Reshaping a minibinder against a tick transposon protein

The target was a tick transposon protein from Ixodidae, possibly a single domain of it: MQEFLELQTKRRLQSHETIVEYMYSKNAILNKAPYRLAEEERISLILSGIEDDTWAHPLAAQLCGTVTELIDRAALLDARRRTTLCAENDKKPSSSTASRGQG

The starting design was a 75-residue minibinder: SNEDNEMFILFLLREMVAGKMKAIAMLLKALKRRVRVVVSEKTKKEAKRLLREFARKEPQYKREVEAVIRQLDKN

Co-folded model of the target and the binder:
């Protein structure tokens, strides 16, 4: 038990990984617990490893009943954020740059 | 084992008091069920101490904390 608790406490969301990668990896660690964890406990432990409140707060507010649901909601939110950023950045038209290069 | 379960309960409570846990209402709901197996008076006393300390720091969870304490008292 003590070794498990130390291992799960050290696993936190890193800057180089996606939220979904983190959640799958953290849940795999939680599956190593010496006895069964409730889904609510798993969700609380997963979210507690997230320091970034732009992830932690919206995901906690989803009130997911299972880790599978939590991962699905995180994937949707991540995709929406990437889509919104692409729309706000507008297109990077290499073609418009290429047409000027003909001069 | 029951010793592992009591260790896990005290770990969660200590982390909650330290401000390291999230989704607290959900966690307290799970803890209310999990503490049903706690029969050790030593663990009951320590768990209640931590729960009361948490409720002082986070009064918004007082009702949920009291529900867990009531379950410990029934054991």

The site was mostly helical, with a mix of greasy and charged surfaces. From the binder's first helix, Asp4, Met7, Phe8 and Phe11 covered a patch around target Met1, Leu5, Tyr35, Leu37 and Leu45. The following loop laid binder Met21 and Lys22 beside target Ser44 and Ser48. From the second helix, binder Met26, Leu27, Ala30 and Arg34 faced the region around target Glu40 and Glu41.

All structures and effects were computed rather than measured, with each outcome drawn from a comparison of predicted interfaces. Every step was made on, and judged against, the best design so far, called the working design. Substitutions always refer to the binder.

1. M7S+R34V was predicted to diminish binding sharply. Binder Met7 had rested on target Met1, Gln2 and Leu5, while binder Arg34 had formed a salt bridge with target Glu41 and a hydrogen bond to the backbone of Arg36. The variant could not be placed reliably. Both replacements probably lacked the necessary reach, and valine also lacked the charge.

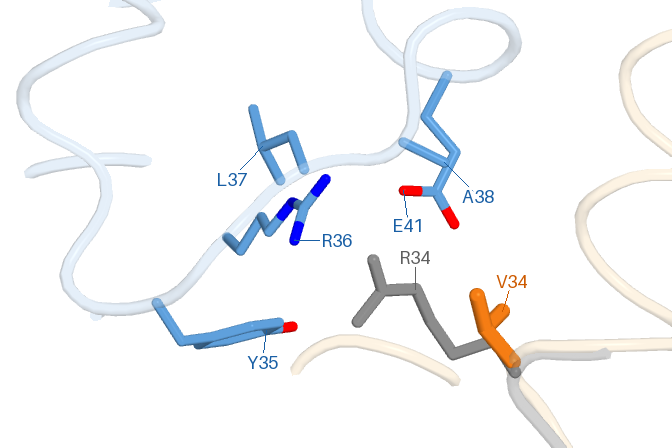
R34V, laid onto the earlier design's pose near target Tyr35, Arg36 and Glu41, with the old side chain gray, the new one orange and target residues blue. The close-ups each come from a single predicted structure, whose polar contacts are dashed; the text counts only contacts that most of the models share.

2. N5Y+F8V also greatly diminished predicted binding. Binder Asn5 had only grazed target Tyr35, but binder Phe8 had nestled among target Met1, Leu5, Tyr35, Leu37, Glu41 and Leu45. No dependable complex emerged, plausibly because a small, branched valine could not fill the ring's space.

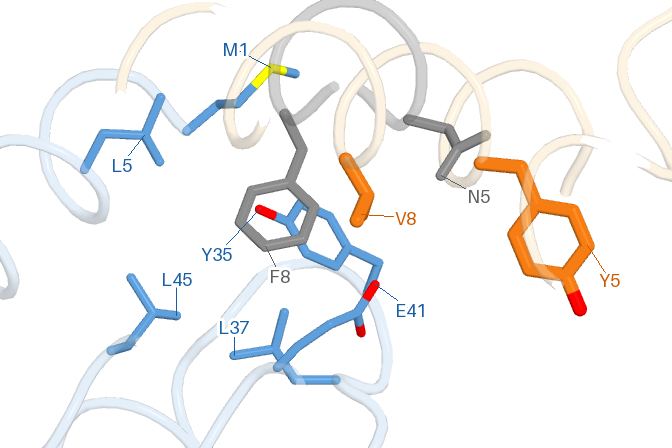
F8V and N5Y beside target Met1, Leu5, Tyr35 and Leu37.

3. K22S+R33W was predicted to diminish binding. Serine kept the binder loop's backbone hydrogen bonds to target Ser44 and Ser48. It lost the lysine's salt bridge to target Asp53, its hydrogen bond to the backbone of Ile50 and its packing against Ser48 and Ala56. Binder position 33 made no lasting contact before or after, so losing the long, positive lysine was the likelier cause.

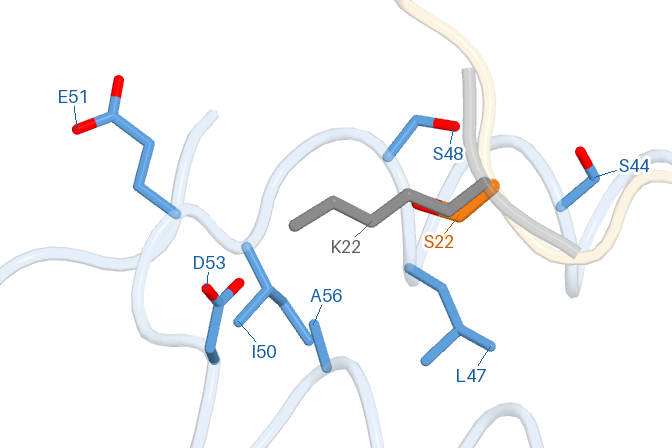
K22S with target Ser44, Ser48, Ile50 and Asp53.

4. With F8E+K20R, predicted binding diminished steeply. Binder Lys20 had merely brushed target Ser48, and arginine preserved its charge. Glutamate, however, replaced the binder's Phe8 ring with an acid facing a greasy patch and target Glu41. That mismatch may explain why the variant had no convincing placement.

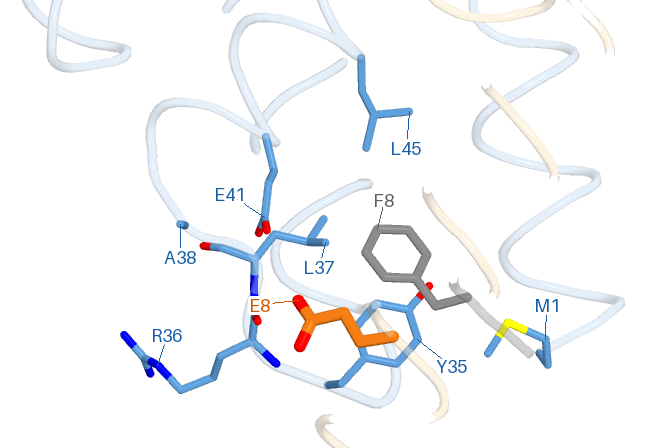
F8E near target Tyr35, Leu37, Glu41 and Leu45.

5. F11Y+R34I was predicted to diminish binding by a wide margin. Binder Phe11 had leaned on target Leu5, and tyrosine retained its ring. Isoleucine could offer neither the salt bridge nor the hydrogen bond of binder Arg34, which made it the stronger suspect, although the complex was too uncertain to show new contacts.

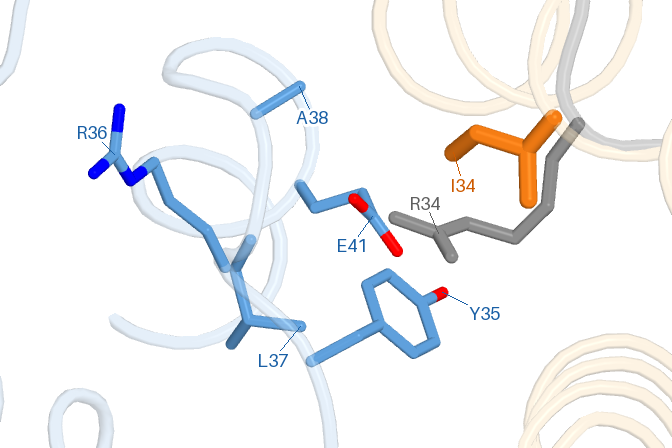
R34I beside target Tyr35, Arg36 and Glu41.

6. D4K+F8N strongly diminished computed binding. Binder Asp4 had touched target Met1 and Tyr35, with a backbone hydrogen bond to the latter. The pair reversed that residue's charge and swapped the nearby Phe8 ring for a small polar amide. Either change could have left the binder without a settled position.

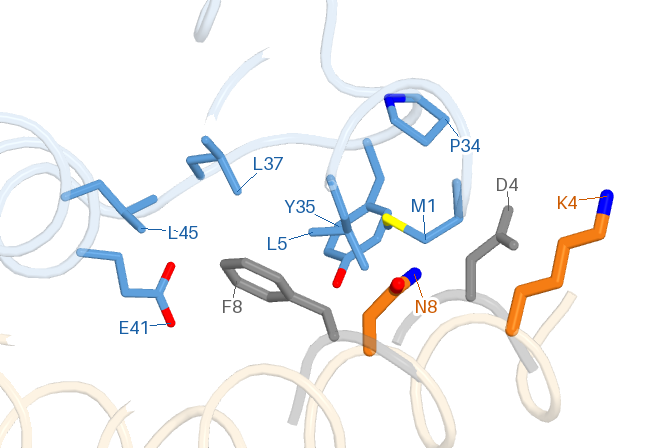
F8N and D4K, laid onto the earlier design's pose, with target Met1, Pro34, Tyr35 and Leu37.

7. For F11L+A23G, the prediction was greatly diminished binding. Leucine removed the binder's aromatic ring from beside target Leu5, and glycine removed a loop methyl group lying just within reach of target Ser44 and Leu47. No trustworthy arrangement resulted. Poorer packing and a floppier loop were both plausible causes.

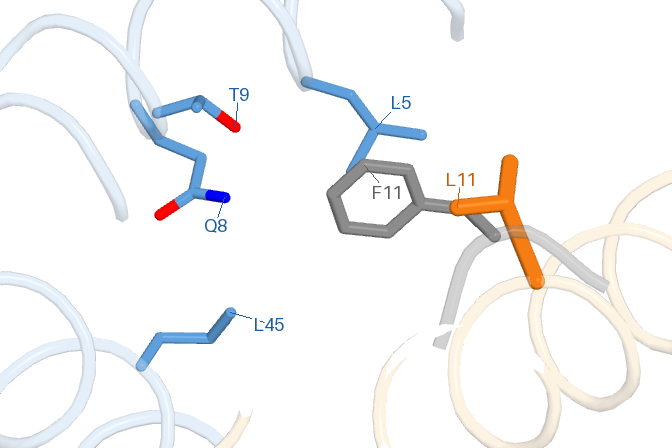
F11L with target Leu5, Gln8, Thr9 and Leu45.

8. F8W+L27F was predicted to diminish binding. Binder Trp8 reached target Phe4 but gave up Met1 and Glu41, while binder Phe27 touched target Ser44 just as leucine had. Elsewhere, binder Met21 slipped off target Ser44 and Ser48, suggesting that the added bulk had nudged the interface out of register.

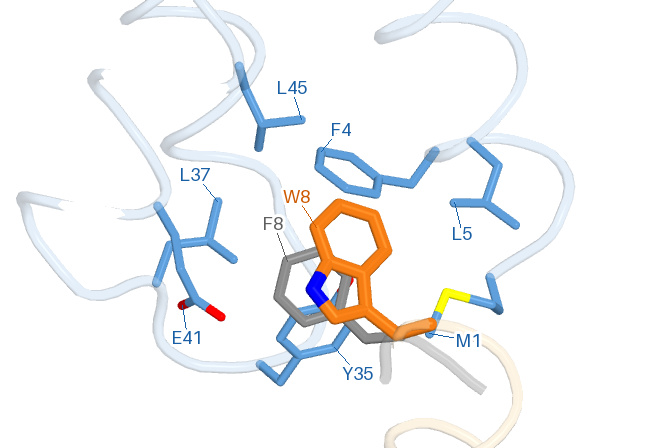
F8W among target Met1, Phe4, Leu5, Tyr35 and Leu37.

9. D4E+F8L diminished predicted binding as well. Of the patch that the ring had covered, binder Leu8 retained only target Leu37, and binder Glu4 kept target Met1 but lost Tyr35. A new contact between binder Leu12 and target Glu41 did not compensate. Being hydrophobic was apparently not enough at position 8.

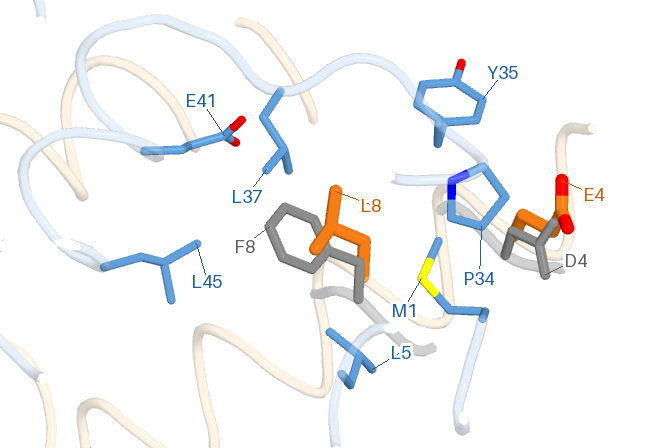
F8L and D4E near target Met1, Tyr35 and Leu37.

10. L12M+A23Y left predicted binding essentially unchanged. Binder Met12 met target Leu45, and binder Tyr23 spread across target Glu40, Ile43, Ser44, Leu47, Ala60 and Leu63, hydrogen bonding to the backbone of Cys64. However, binder Met26 lost target Ile43 and Leu63, and binder Phe8 lost target Leu5. The gains seemed to be offset by the losses, and the pair was not kept.

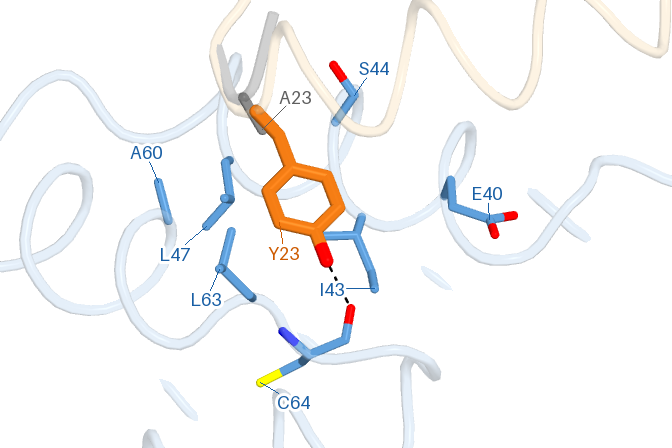
A23Y with target Ile43, Leu47, Ala60, Leu63 and Cys64.

11. K20R+M26F was predicted to diminish binding. Binder position 20 still only skimmed target Ser48. Binder Phe26 kept methionine's contacts with target Glu40, Ile43 and Leu63 and added Cys64, but binder Arg34 lost its packing against target Glu41. The rigid ring may have shifted the second helix, though the contacts offered no clear explanation.

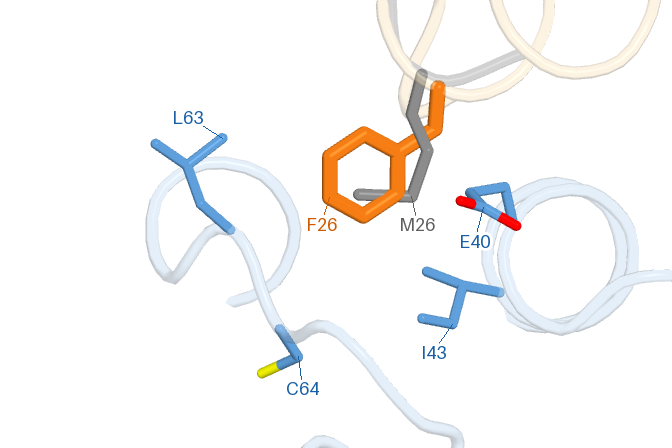
M26F beside target Glu40, Ile43, Leu63 and Cys64.

12. After F11A+A30E, modelled binding was much diminished. Alanine stripped away the ring that had covered target Leu5, while glutamate put a negative charge where binder Ala30 had sat against target Glu41. The binder found no reliable seat, and both lost packing and charge repulsion could have contributed.

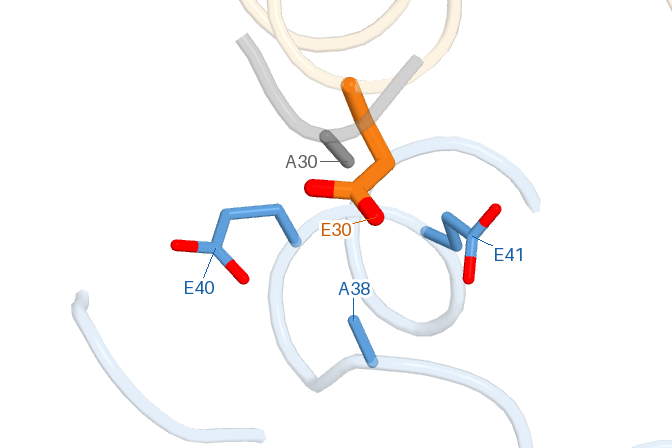
A30E facing target Ala38, Glu40 and Glu41.

13. F11L+R33K was predicted to diminish binding severely, and the binder's position was again unresolved. Binder Arg33 had held no steady contact, and lysine conserved its charge. Together with step 7, this suggested that leucine was a poor stand-in for the aromatic ring beside target Leu5.

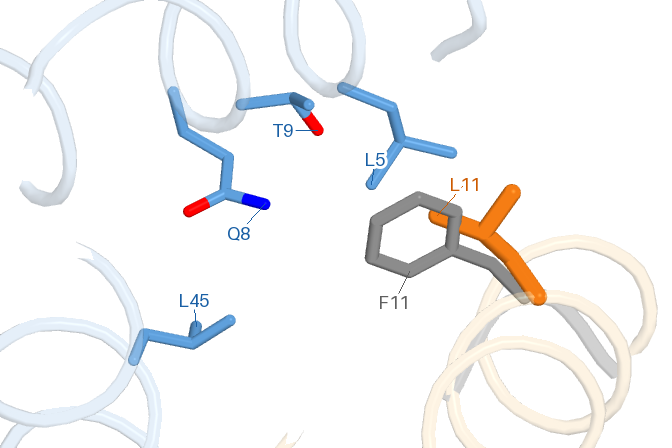
F11L near target Leu5, Gln8 and Thr9.

14. F11Y+E64Y was predicted to boost binding greatly, and the variant became the working design. Binder Tyr11 kept the ring against target Leu5 and added hydrogen bonds to target Gln8 and Thr9, polar partners suited to its hydroxyl. Binder Tyr64, in the fourth helix, made no lasting target contact. Tyr11 was thus the likelier source of the gain, though it was not tested alone. The result also pointed to R34I as the problem in step 5.

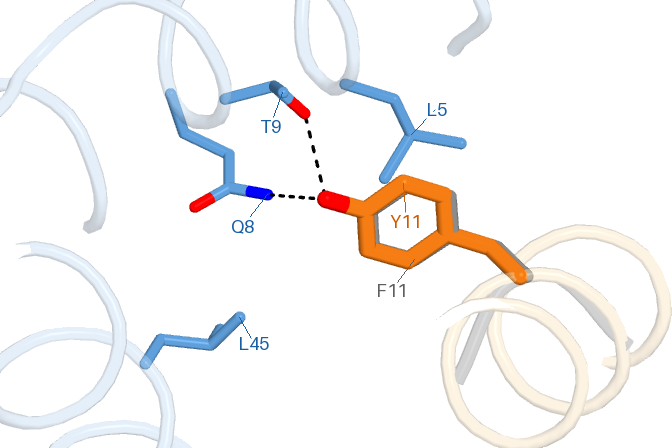
F11Y with target Leu5, Gln8 and Thr9.

15. M26S+R33N sharply diminished predicted binding. Binder Ser26 still touched target Glu40 but fell short of the hydrophobic Ile43 and Leu63. In the new working design, binder Arg33 had formed a salt bridge with target Glu40, which neutral asparagine could not replace. The bridge from binder Lys22 to target Asp53 vanished too, so the cost probably combined lost packing and lost charge pairing.

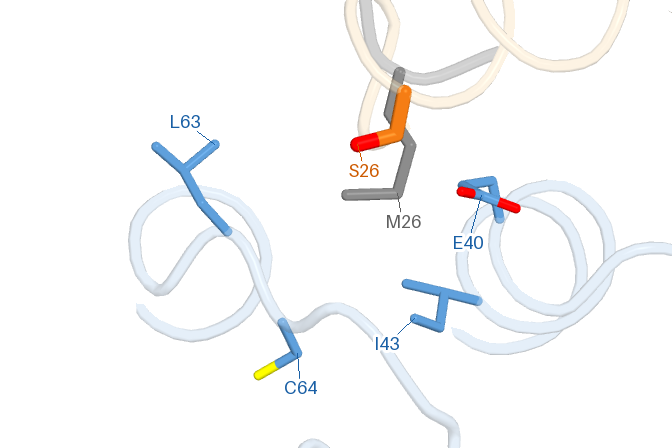
M26S near target Glu40, Ile43 and Leu63.

16. M26F+A30S was predicted to diminish binding heavily. Binder Phe26 traded target Ile43 for Cys64, and binder Ser30 gained a hydrogen bond to target Glu41, while binder Lys22 lost its bond to the backbone of target Ile50. As in step 11, a ring at position 26 coincided with a lost contact elsewhere, hinting that flexible methionine fitted better.

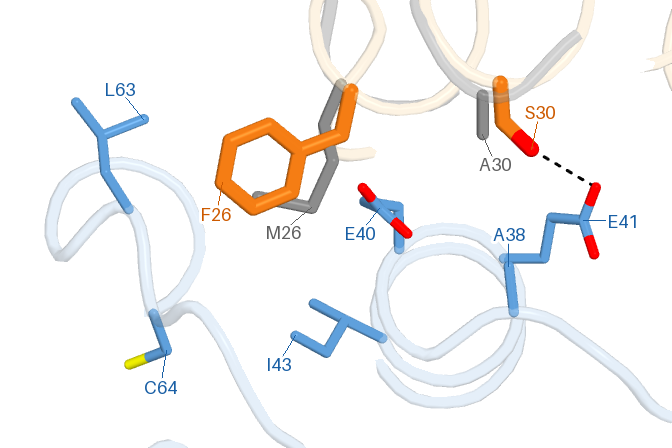
M26F and A30S with target Glu40, Glu41, Ile43, Leu63 and Cys64.

17. With M21N+A30N, computed binding diminished. Binder Asn21 hydrogen bonded to target Ser44, and binder Asn30 to target Glu41. But methionine's packing across target Ser44, Leu45 and Ser48 was gone, as were the backbone hydrogen bonds from binder Lys22 to those serines. The new polar contacts apparently did not make up for a disturbed loop.

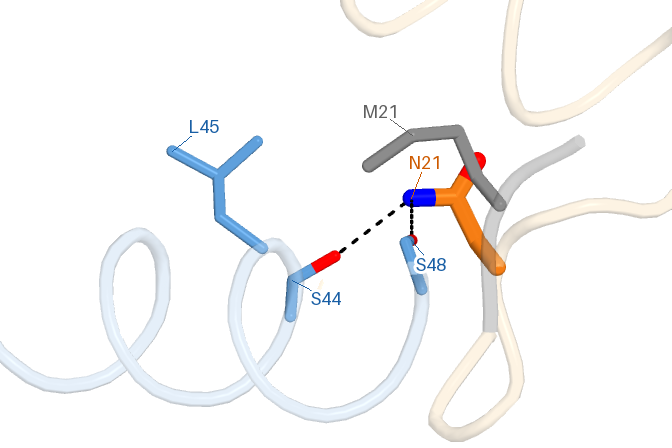
M21N beside target Ser44, Leu45 and Ser48.

18. K45E+V65A was predicted to boost binding, and both substitutions joined the working design. These positions, in the binder's third and fourth helices, had no steady contact with the target before or after. The only new contact was between binder Leu27 and target Glu41. A subtle repacking of the binder was possible, but the contacts left the gain largely unexplained.

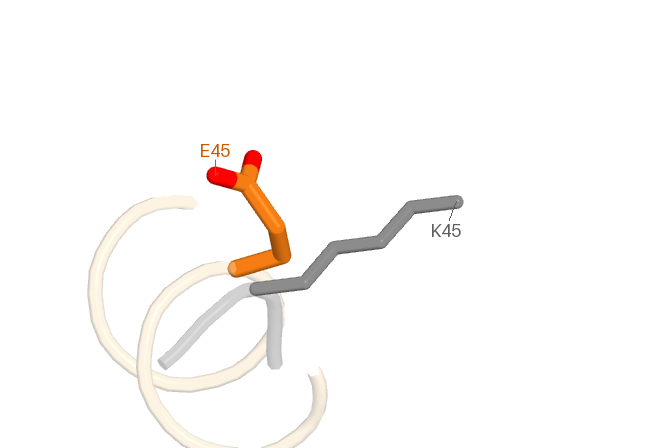
K45E on the binder, with no target residue close enough to be drawn.

19. A23G+R70K was predicted to diminish binding. Binder Ala23 had by now settled against target Ser44, which glycine scarcely reached, and binder Met26 lost target Leu63. Binder position 70, in the fourth helix, had no steady target contact with either side chain. The alanine methyl probably supplied both packing and some stiffness to the loop.

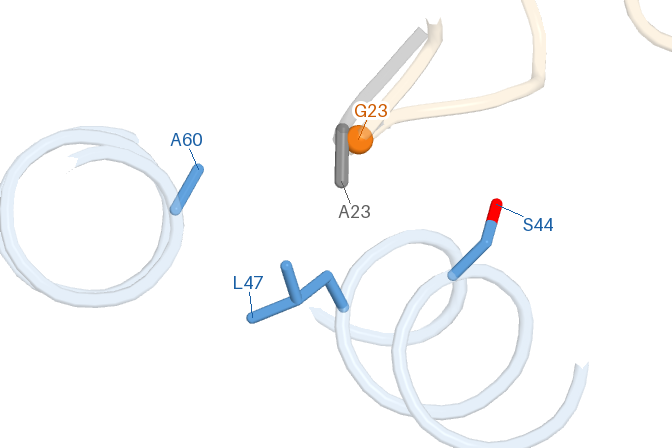
A23G near target Ser44, Leu47 and Ala60.

The best design overall came from step 18 and carried F11Y+K45E+E64Y+V65A, which together were predicted to boost binding greatly over the start.

Its sequence was: SNEDNEMFILYLLREMVAGKMKAIAMLLKALKRRVRVVVSEKTKEEAKRLLREFARKEPQYKRYAEAVIRQLDKN

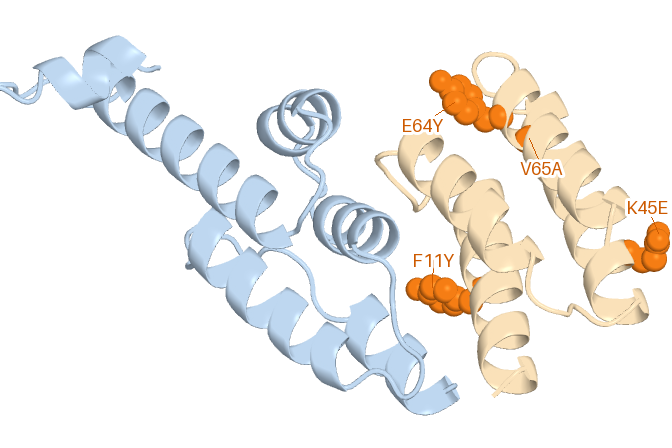
The whole final complex, with the target pale blue, the binder pale orange and the side chains that differ from the start as orange spheres.

On the binder's first helix, the predictions favored aromatic rings of the appropriate size. Binder Phe8 filled the patch formed by target Met1, Leu5, Leu37 and Leu45, with binder Asp4 and Met7 alongside. Every variant with a smaller, larger or polar residue at position 8 fared worse. At binder position 11, the favored residue was tyrosine, which could lie against target Leu5 while hydrogen bonding to Gln8 and Thr9.

In the binder's loop, the predictions favored a hydrophobic Met21 over target Leu45, a long, positive Lys22 reaching target Asp53, and alanine rather than glycine at position 23, where tyrosine was also tolerated. On the binder's second helix, they favored flexible Met26 against target Ile43 and Leu63, with Leu27 and a small Ala30 beside target Glu41. Binder Arg33 and Arg34 supplied the positive charges for target Glu40 and Glu41.

Because substitutions came in pairs, these preferences are inferences. Within that limit, the predictions argued against placing acids near target Glu41, shortening the binder's Lys22 or Arg34, or trading hydrophobic packing for small polar side chains. New hydrogen bonds looked most useful when the existing packing largely stayed in place.